The target is a copper resistance protein of the CopC family from Rhodobacterales, and the binder is a 66-residue miniprotein. Every structure and outcome below was computed; none was measured in an assay.

Target sequence: MLKPLRRRTALLALAFCLAVPAFAHSKKEASSPADGATLSAAPEVITLTFDKPTTVTSIRLTGSDGTDHEVERRSPLTPATTFEATPAAIPAGSYIIEWRGLAEDGHPLQGTVSFSIQ
Starting binder sequence: MELSEELYRKLKRRAYEILEERYGSDADADEIFYYFYNFVARSKKDFSEEELERMLDFFIDSIKAQ

Predicted starting complex, target first:
Amino acid sequence: MLKPLRRRTALLALAFCLAVPAFAHSKKEASSPADGATLSAAPEVITLTFDKPTTVTSIRLTGSDGTDHEVERRSPLTPATTFEATPAAIPAGSYIIEWRGLAEDGHPLQGTVSFSIQ
Amino acid sequence: MELSEELYRKLKRRAYEILEERYGSDADADEIFYYFYNFVARSKKDFSEEELERMLDFFIDSIKAQ
Repeated sequence: MLKPLRRRTALLALAFCLAVPAFAHSKKEASSPADGATLSAAPEVITLTFDKPTTVTSIRLTGSDGTDHEVERRSPLTPATTFEATPAAIPAGSYIIEWRGLAEDGHPLQGTVSFSIQ
Repeated sequence: MELSEELYRKLKRRAYEILEERYGSDADADEIFYYFYNFVARSKKDFSEEELERMLDFFIDSIKAQ
């Protein structure tokens, strides 16, 4: 009783199909102010650093009381690994930076940075 | 990615419509679309029309809504 064993070919093909390609998404790698930082003075510049080129499309600075503060972007609206913006002179208090951007592959990104000024 | 003339005009018209309808002015539409177009043109990925429309929508809303 001799039957050809053809089941093994299908199993090999299935194993190969389980390889998931890594998505080339950007992520925020660092910031200044650092997330969770306590500062002794208002920052003169906000910096976001990414592991891959990212187009930052918006940045917003909000106090813990919900007040929006002006932030003027320094960086052009183009892909880069470093984004810079100039915040308004802000008093002591707690703040959240909210940012949005596009990765090189068109995926939207967003994140927050929390900091305080004593 | 290289956009066909037809798709380019469609997306540009859509940018003007979004800016006027949601933000009350299309005065900066040419500038915003210039940056969006360059983003698409420099990309090594080919986007579907549906992806381009979503990306344009996000691009404009992100820039204008603060």

The binder was modelled against a surface built from target strands, which supplied Thr55, Thr57, Ser58, Ile59 and the run from Arg100 to Leu109, and from loops that supplied Leu77, Thr78, Pro79, Glu104 and Asp105. This surface mixes greasy patches (Leu77, Leu102, Pro108) with polar strand edges, a positive charge at Arg100 and a negative pair at Glu104 and Asp105.

The binder met it mainly with its second and third helices. Phe58 and Phe59 on helix 3 and Tyr35 and Phe39 on helix 2 supplied aromatic contacts, while the loop between those helices reached the acidic pair. Each trial below altered the baseline, meaning the best design so far, which at first was the starting binder.

## Trial 1: p.Phe58Ile

Binder Phe58, on helix 3, lay against target Arg100, Gly101, Leu102 and Pro108. The swap kept a greasy side chain but removed the aromatic ring.

The thing to know about p.Phe58Ile is that it was predicted to weaken the interaction with the target by a wide margin. The baseline stayed as it was. The variant had no reliably modelled pose, so its contacts could not be read. A likely reason is that isoleucine was too small to cover the area the ring had covered.

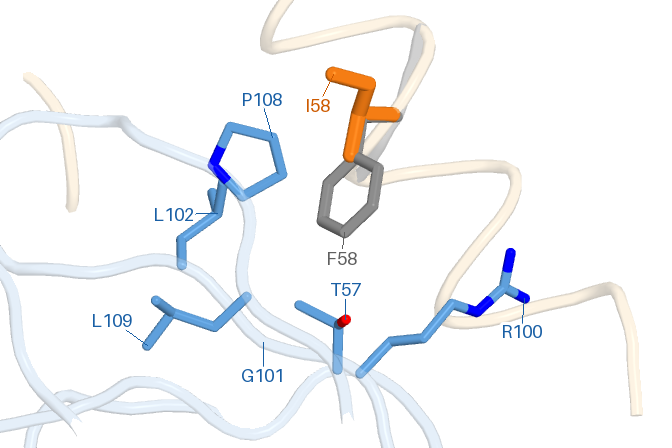
Close-up of p.Phe58Ile laid onto the earlier design's pose, with the old side chain in gray, the new one in orange and target residues, including Arg100, Leu102 and Pro108, in blue. In every panel, a dashed line is a polar contact in that particular model; some don't hold up in repeat predictions, and the text doesn't count them.

## Trial 2: p.Ile63Val

Binder Ile63, near the end of helix 3, touched target Leu77. Valine is a slightly smaller residue of the same greasy kind.

For p.Ile63Val, predicted binding held about steady versus the baseline, which was kept. Val63 still touched Leu77, and the likely reason for the small effect is that size and polarity hardly changed.

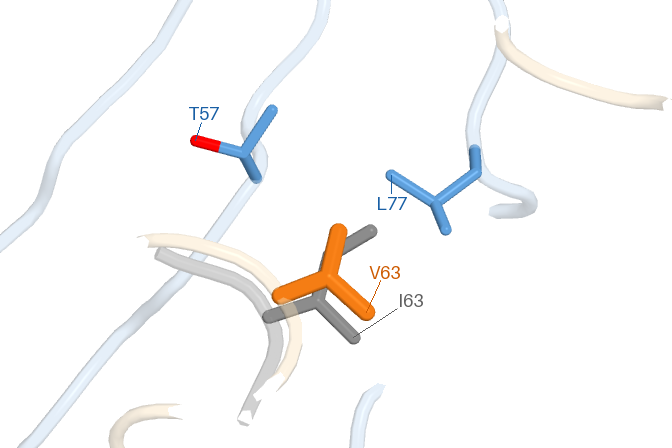
Close-up of p.Ile63Val with target residues Thr57 and Leu77.

## Trial 3: p.Phe58Arg

This trial returned to binder Phe58 and its contacts with target Arg100, Gly101, Leu102 and Pro108. The swap put a long, positively charged side chain there.

Annotation for p.Phe58Arg: predicted to be affinity-reducing. The baseline was unchanged. No dependable pose came out of the modelling. Arginine probably suited the spot poorly because it brought charge to a greasy contact, with the target's own Arg100 close by.

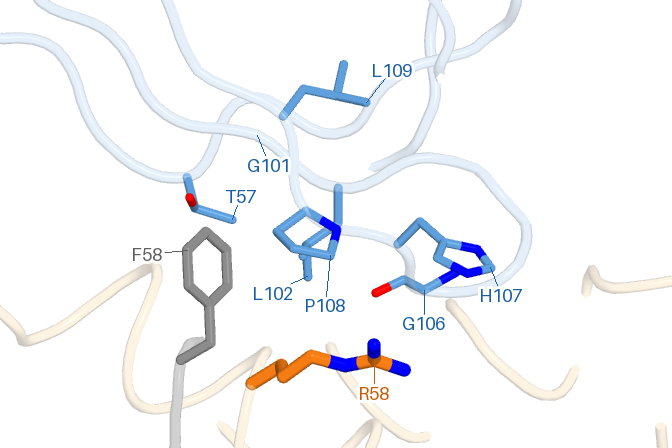
Close-up of p.Phe58Arg with target residues including Leu102, His107 and Pro108.

## Trial 4: p.Met55His

Binder Met55, one turn before Phe58 on helix 3, rested on target Gly106. The swap replaced a flexible, greasy side chain with a polar ring.

If p.Met55His were tested, it would be expected to come out far behind the baseline, which stayed in place. The variant's contacts could not be assigned with confidence. The loss of a nonpolar side chain next to Gly106 is a plausible cause.

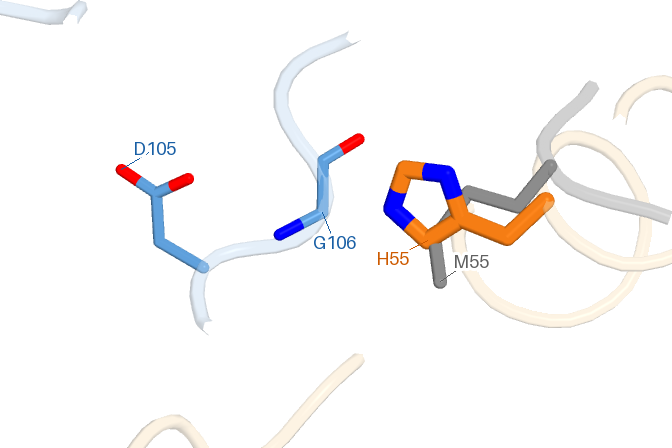
Close-up of p.Met55His with target residues Asp105 and Gly106.

## Trial 5: p.Ser62Ala

Binder Ser62, on helix 3, hydrogen-bonded to target Thr57 and Ser58. Alanine is close to serine in size but has no hydroxyl.

Computationally, the binder carrying p.Ser62Ala bound very unfavorably compared with the baseline, so the baseline was kept. The model gave no trustworthy pose. The simplest inference is that the polar strand edge lost its hydrogen-bonding partner, since alanine could not replace it.

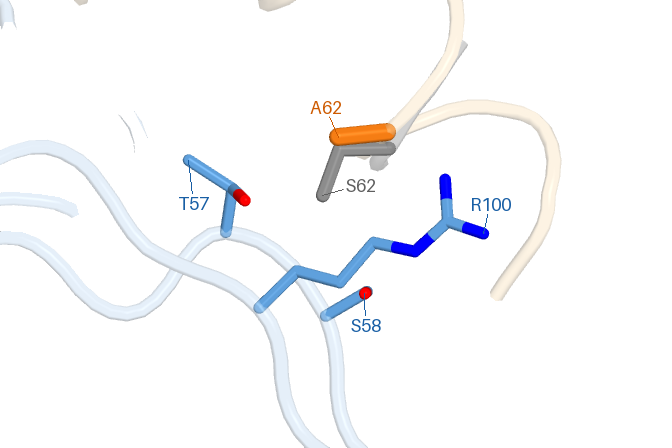
Close-up of p.Ser62Ala with target residues Thr57, Ser58 and Arg100.

## Trial 6: p.Phe47Tyr

Binder Phe47, in the loop before helix 3, touched target Asp105 and Gly106. The swap kept the ring and added a hydroxyl.

The thing to know about p.Phe47Tyr is that it was predicted to weaken the interaction with the target. The baseline did not change. Tyr47 kept its contact with Asp105 and gained a hydrogen bond to the backbone of target Glu104, but lost Gly106. Perhaps the added polarity cost more than the new bond returned; the contacts alone do not settle it.

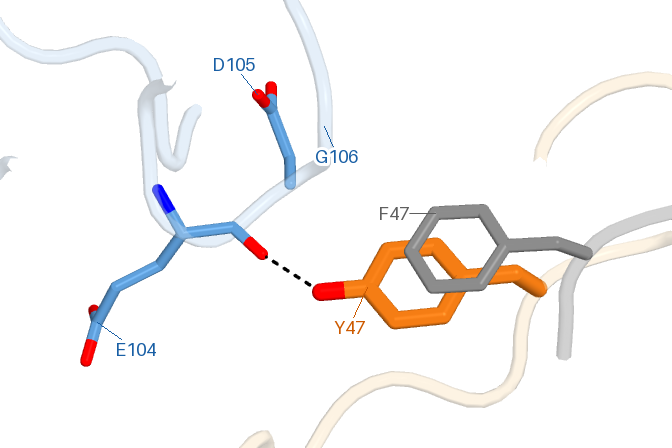
Close-up of p.Phe47Tyr with target residues Glu104, Asp105 and Gly106.

## Trial 7: p.Asp61Arg

Binder Asp61, on helix 3, made only a faint contact with target Arg100. The swap reversed its charge.

For p.Asp61Arg, predicted binding deteriorated versus the baseline, which was retained. The new side chain could not be placed reliably. Putting a positive charge near the positive Arg100 probably introduced repulsion.

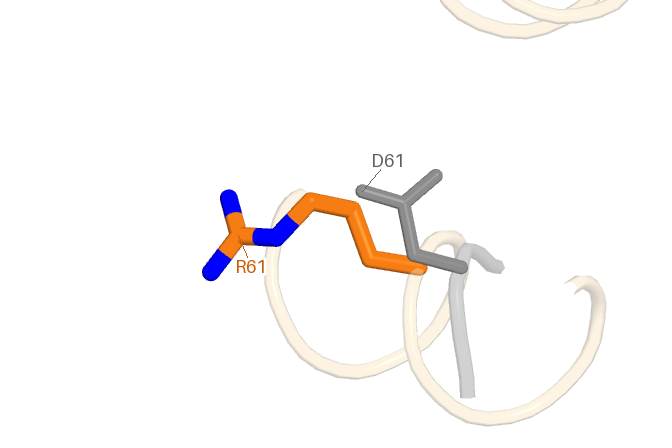
Close-up of p.Asp61Arg, with no target residue close enough to be drawn.

## Trial 8: p.Asp57Glu and p.Asp61Glu

Both residues were on helix 3 of the binder. Asp57 had no steady contact with the target, and Asp61 brushed Arg100. Each swap kept the negative charge and lengthened the side chain.

Annotation for p.Asp57Glu with p.Asp61Glu: predicted to be affinity-reducing. The baseline carried on unchanged. Neither new residue had a pose worth reading. Charge was preserved, so it does not explain the result, and the pair cannot be separated.

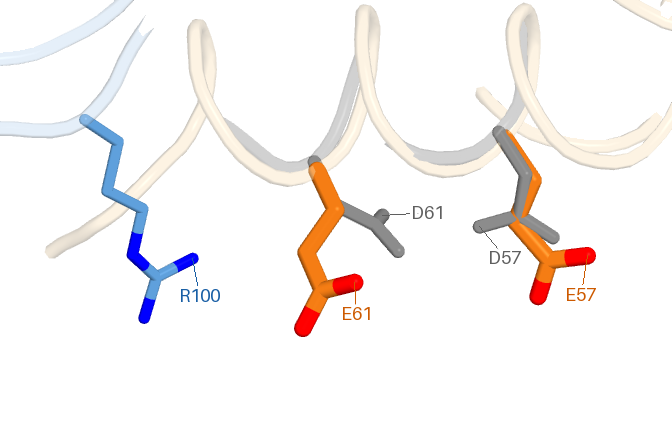
Close-up of p.Asp61Glu and p.Asp57Glu with target residue Arg100.

## Trial 9: p.Arg42Gln and p.Phe58His

Binder Arg42, on helix 2, grazed target Thr78, while Phe58 covered target Arg100, Gly101, Leu102 and Pro108. One swap removed a positive charge; the other exchanged a greasy ring for a smaller, polar one.

If p.Arg42Gln and p.Phe58His were tested together, they would be expected to come out behind the baseline, which was kept. Neither contact could be modelled with confidence. The more polar ring at 58 may have suited the greasy patch less well, but the share owed to Arg42 is unknown.

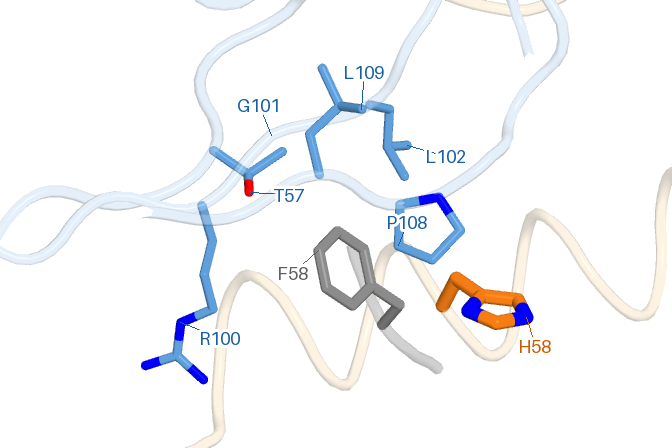
Close-up of p.Phe58His with target residues including Arg100, Leu102 and Pro108.

## Trial 10: p.Met55Phe and p.Ser62Glu

Binder Met55 rested on target Gly106, and Ser62 hydrogen-bonded to target Thr57 and Ser58. The swaps brought a rigid aromatic ring to the first position and a larger, negatively charged side chain to the second.

Computationally, the binder carrying p.Met55Phe and p.Ser62Glu bound far less favorably than the baseline, which stayed. The predicted pose was too uncertain to interpret. Both new side chains were bulkier or stiffer, so crowding is possible, but the two effects cannot be told apart.

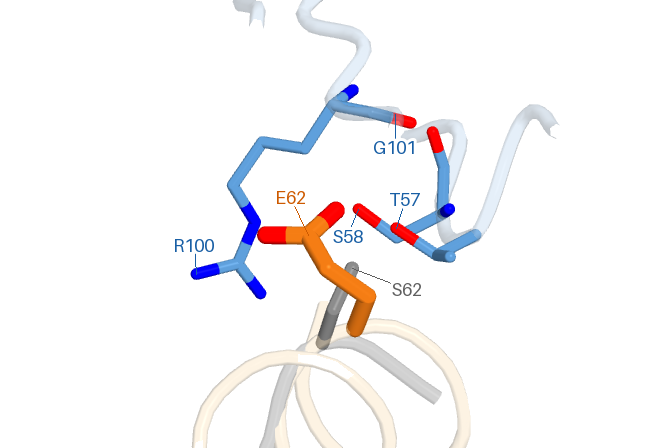
Close-up of p.Ser62Glu laid onto the earlier design's pose, with target residues Thr57, Ser58, Arg100 and Gly101.

## Trial 11: p.Phe58Lys

Binder Phe58 still covered target Arg100, Gly101, Leu102 and Pro108. The swap placed a flexible, positively charged chain there.

The thing to know about p.Phe58Lys is that it was predicted to weaken the interaction with the target severely. The baseline held its place. Once again no firm pose emerged. As with arginine, the probable problem was a charge replacing a greasy ring beside Arg100.

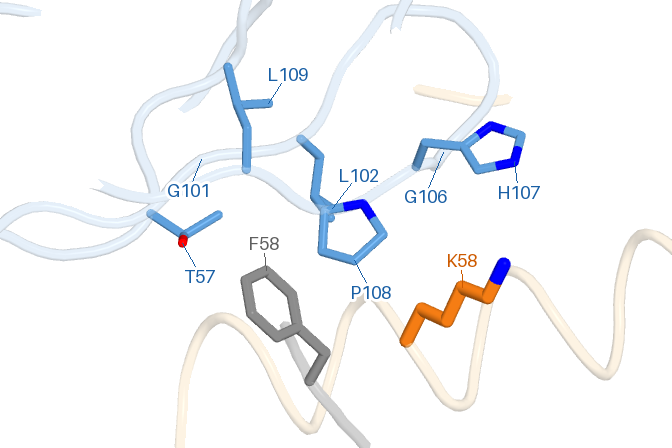
Close-up of p.Phe58Lys with target residues including Leu102, His107 and Pro108.

## Trial 12: p.Tyr35Asn

Binder Tyr35, on helix 2, lay against target Leu77. Asparagine is smaller, polar and not aromatic.

For p.Tyr35Asn, predicted binding deteriorated versus the baseline, which was unchanged. The variant's contacts were not modelled reliably. Asparagine probably offered too little nonpolar surface for Leu77.

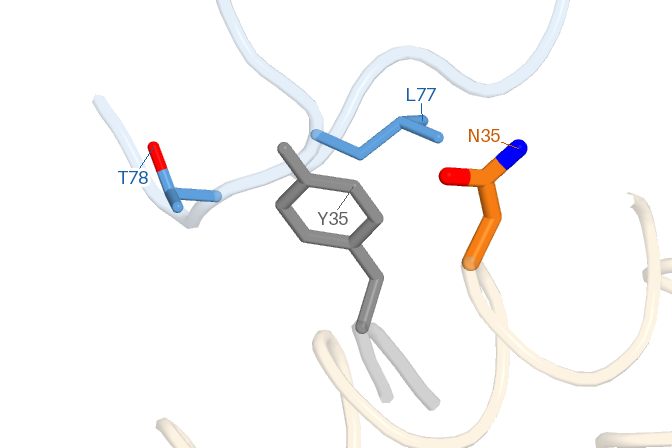
Close-up of p.Tyr35Asn with target residues Leu77 and Thr78.

## Trial 13: p.Phe39Met

Binder Phe39, on helix 2, touched target Thr55, Leu102 and Glu104. Methionine is also nonpolar, but it is flexible and has no ring.

Annotation for p.Phe39Met: predicted to be affinity-enhancing. The swap was carried forward, and the baseline now held Met39. Met39 touched only Leu102, so the contact count does not explain the gain. Its flexibility may have allowed an easier fit against that leucine.

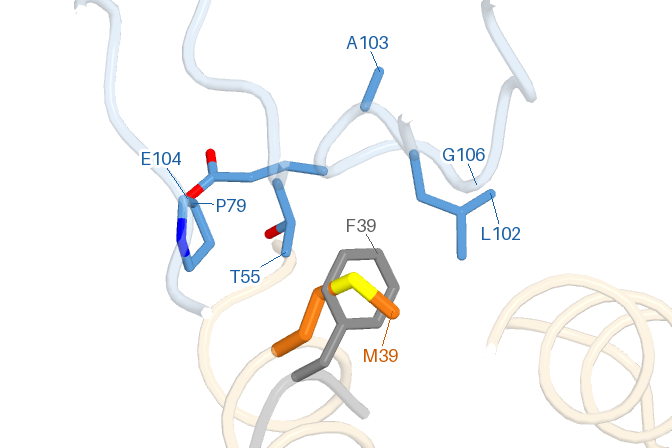
Close-up of p.Phe39Met with target residues including Thr55, Pro79, Leu102 and Glu104.

## Trial 14: p.Ile63Glu

Binder Ile63 touched target Leu77. The swap put a negative charge where a greasy side chain had been.

If p.Ile63Glu were tested, it would be expected to come out behind the baseline, so Ile63 and Met39 both stayed. Glu63 only grazed target Thr57. Elsewhere, binder Tyr35 lost Leu77, Ser43 lost its hydrogen bond to the backbone of Glu104, and Phe47 lost Gly106. A charged group was probably a poor partner for Leu77.

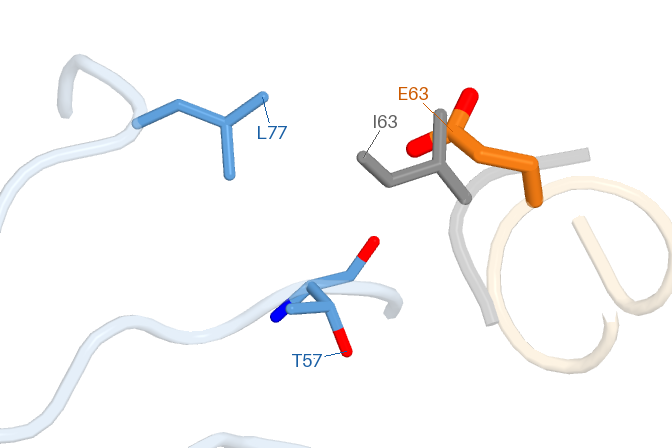
Close-up of p.Ile63Glu with target residues Thr57 and Leu77.

## Trial 15: p.Glu51Lys

Binder Glu51, on helix 3, had no steady contact with the target. The swap turned its negative charge positive.

Computationally, the binder carrying p.Glu51Lys bound much more favorably than the baseline. It was carried forward, so the baseline now held Met39 and Lys51. Lys51 lightly touched target Asp105, Gly106 and His107. Binder Lys45 moved its contact from Asp105 to Glu104 and formed a salt bridge there, while the Ser43 hydrogen bond and the contact between Phe47 and Gly106 were lost. The likely reason is charge: a positive residue suited this acidic edge better than a negative one.

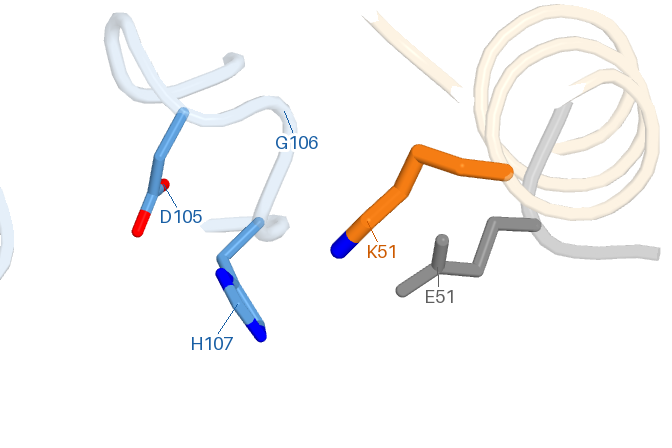
Close-up of p.Glu51Lys with target residues Asp105, Gly106 and His107.

## Trial 16: p.Tyr23Phe and p.Ala65Ser

Binder Tyr23, on helix 1, had no steady contact with the target, and Ala65, on helix 3, barely met Arg100. The first swap removed a hydroxyl; the second added one.

The thing to know about p.Tyr23Phe with p.Ala65Ser is that the pair was predicted to strengthen the interaction with the target. Both were carried forward, joining Met39 and Lys51 in the baseline. Neither new residue touched the target steadily, but binder Asp61 now formed a salt bridge with Arg100. That pairing of opposite charges may account for the gain, though which swap favored it is unknown.

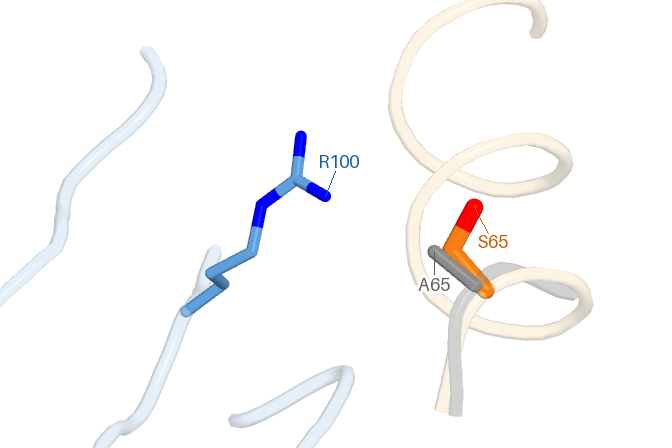
Close-up of p.Ala65Ser with target residue Arg100.

## Trial 17: p.Lys45Arg and p.Ser62Thr

Binder Lys45, in the loop, touched target Glu104, and Ser62 hydrogen-bonded to target Thr57 and Ser58. The swaps kept the positive charge at 45 and the hydroxyl at 62, but made both side chains bulkier.

For p.Lys45Arg with p.Ser62Thr, predicted binding deteriorated sharply versus the baseline, which was kept. Arg45 touched Asp105 instead of Glu104. Thr62 kept its bond to Thr57, lost the one to Ser58 and pressed on Arg100. Binder Ile63 gained Leu77, but Phe58 lost Arg100 and the salt bridge from Asp61 disappeared. Extra bulk at 62 may have disturbed the neighborhood of Arg100, although the part played by Arg45 cannot be separated.

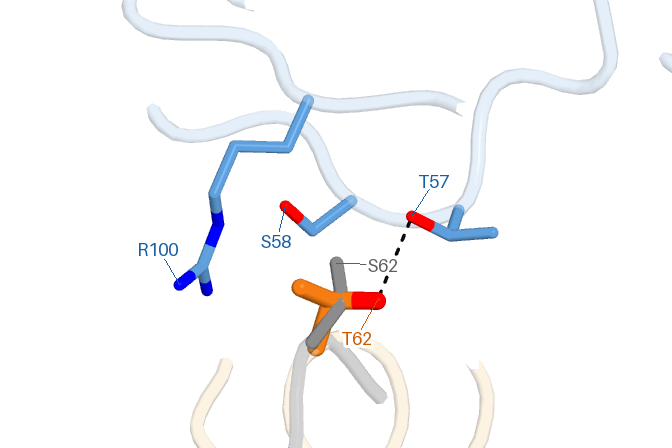
Close-up of p.Ser62Thr with target residues Thr57, Ser58 and Arg100.

## The best design

The best prediction belonged to the binder from trial 16, which was ranked far ahead of the start. It carried p.Tyr23Phe, p.Phe39Met, p.Glu51Lys and p.Ala65Ser.

Final binder sequence: MELSEELYRKLKRRAYEILEERFGSDADADEIFYYFYNMVARSKKDFSEEKLERMLDFFIDSIKSQ

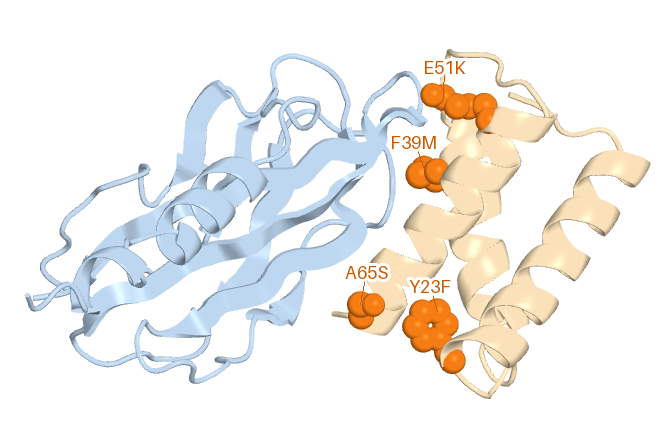
The whole final complex, with the target in pale blue, the binder in pale orange and the side chains that differ from the start as orange spheres.

## What this target wants from a binder

The predictions favored a greasy center with matched charges around it. At position 58, they favored phenylalanine against Arg100, Gly101, Leu102 and Pro108; isoleucine, arginine and lysine all fared worse, as did histidine when paired with another swap. Position 39 favored flexible, nonpolar methionine near Leu102. Position 55 favored methionine over histidine, while phenylalanine there was tried only alongside a change at 62.

Against Leu77, the predictions favored tyrosine over asparagine at 35, and a small greasy residue at 63, where isoleucine and valine were about equal and glutamate was worse. At 47, plain phenylalanine was favored over tyrosine.

Serine was favored at 62, facing Thr57 and Ser58. Alanine did much worse, and threonine and glutamate also did badly, though each came with a second swap. A hydroxyl in a small side chain is the safest reading.

For charge, the predictions favored a positive residue at 51 near Asp105, and lysine at 45 was well placed for Glu104. Aspartate at 61 suited Arg100; arginine there was worse, and glutamate was worse in a paired trial. The main things to avoid were charge on the greasy patches, positive charge beside Arg100 and added bulk at 62.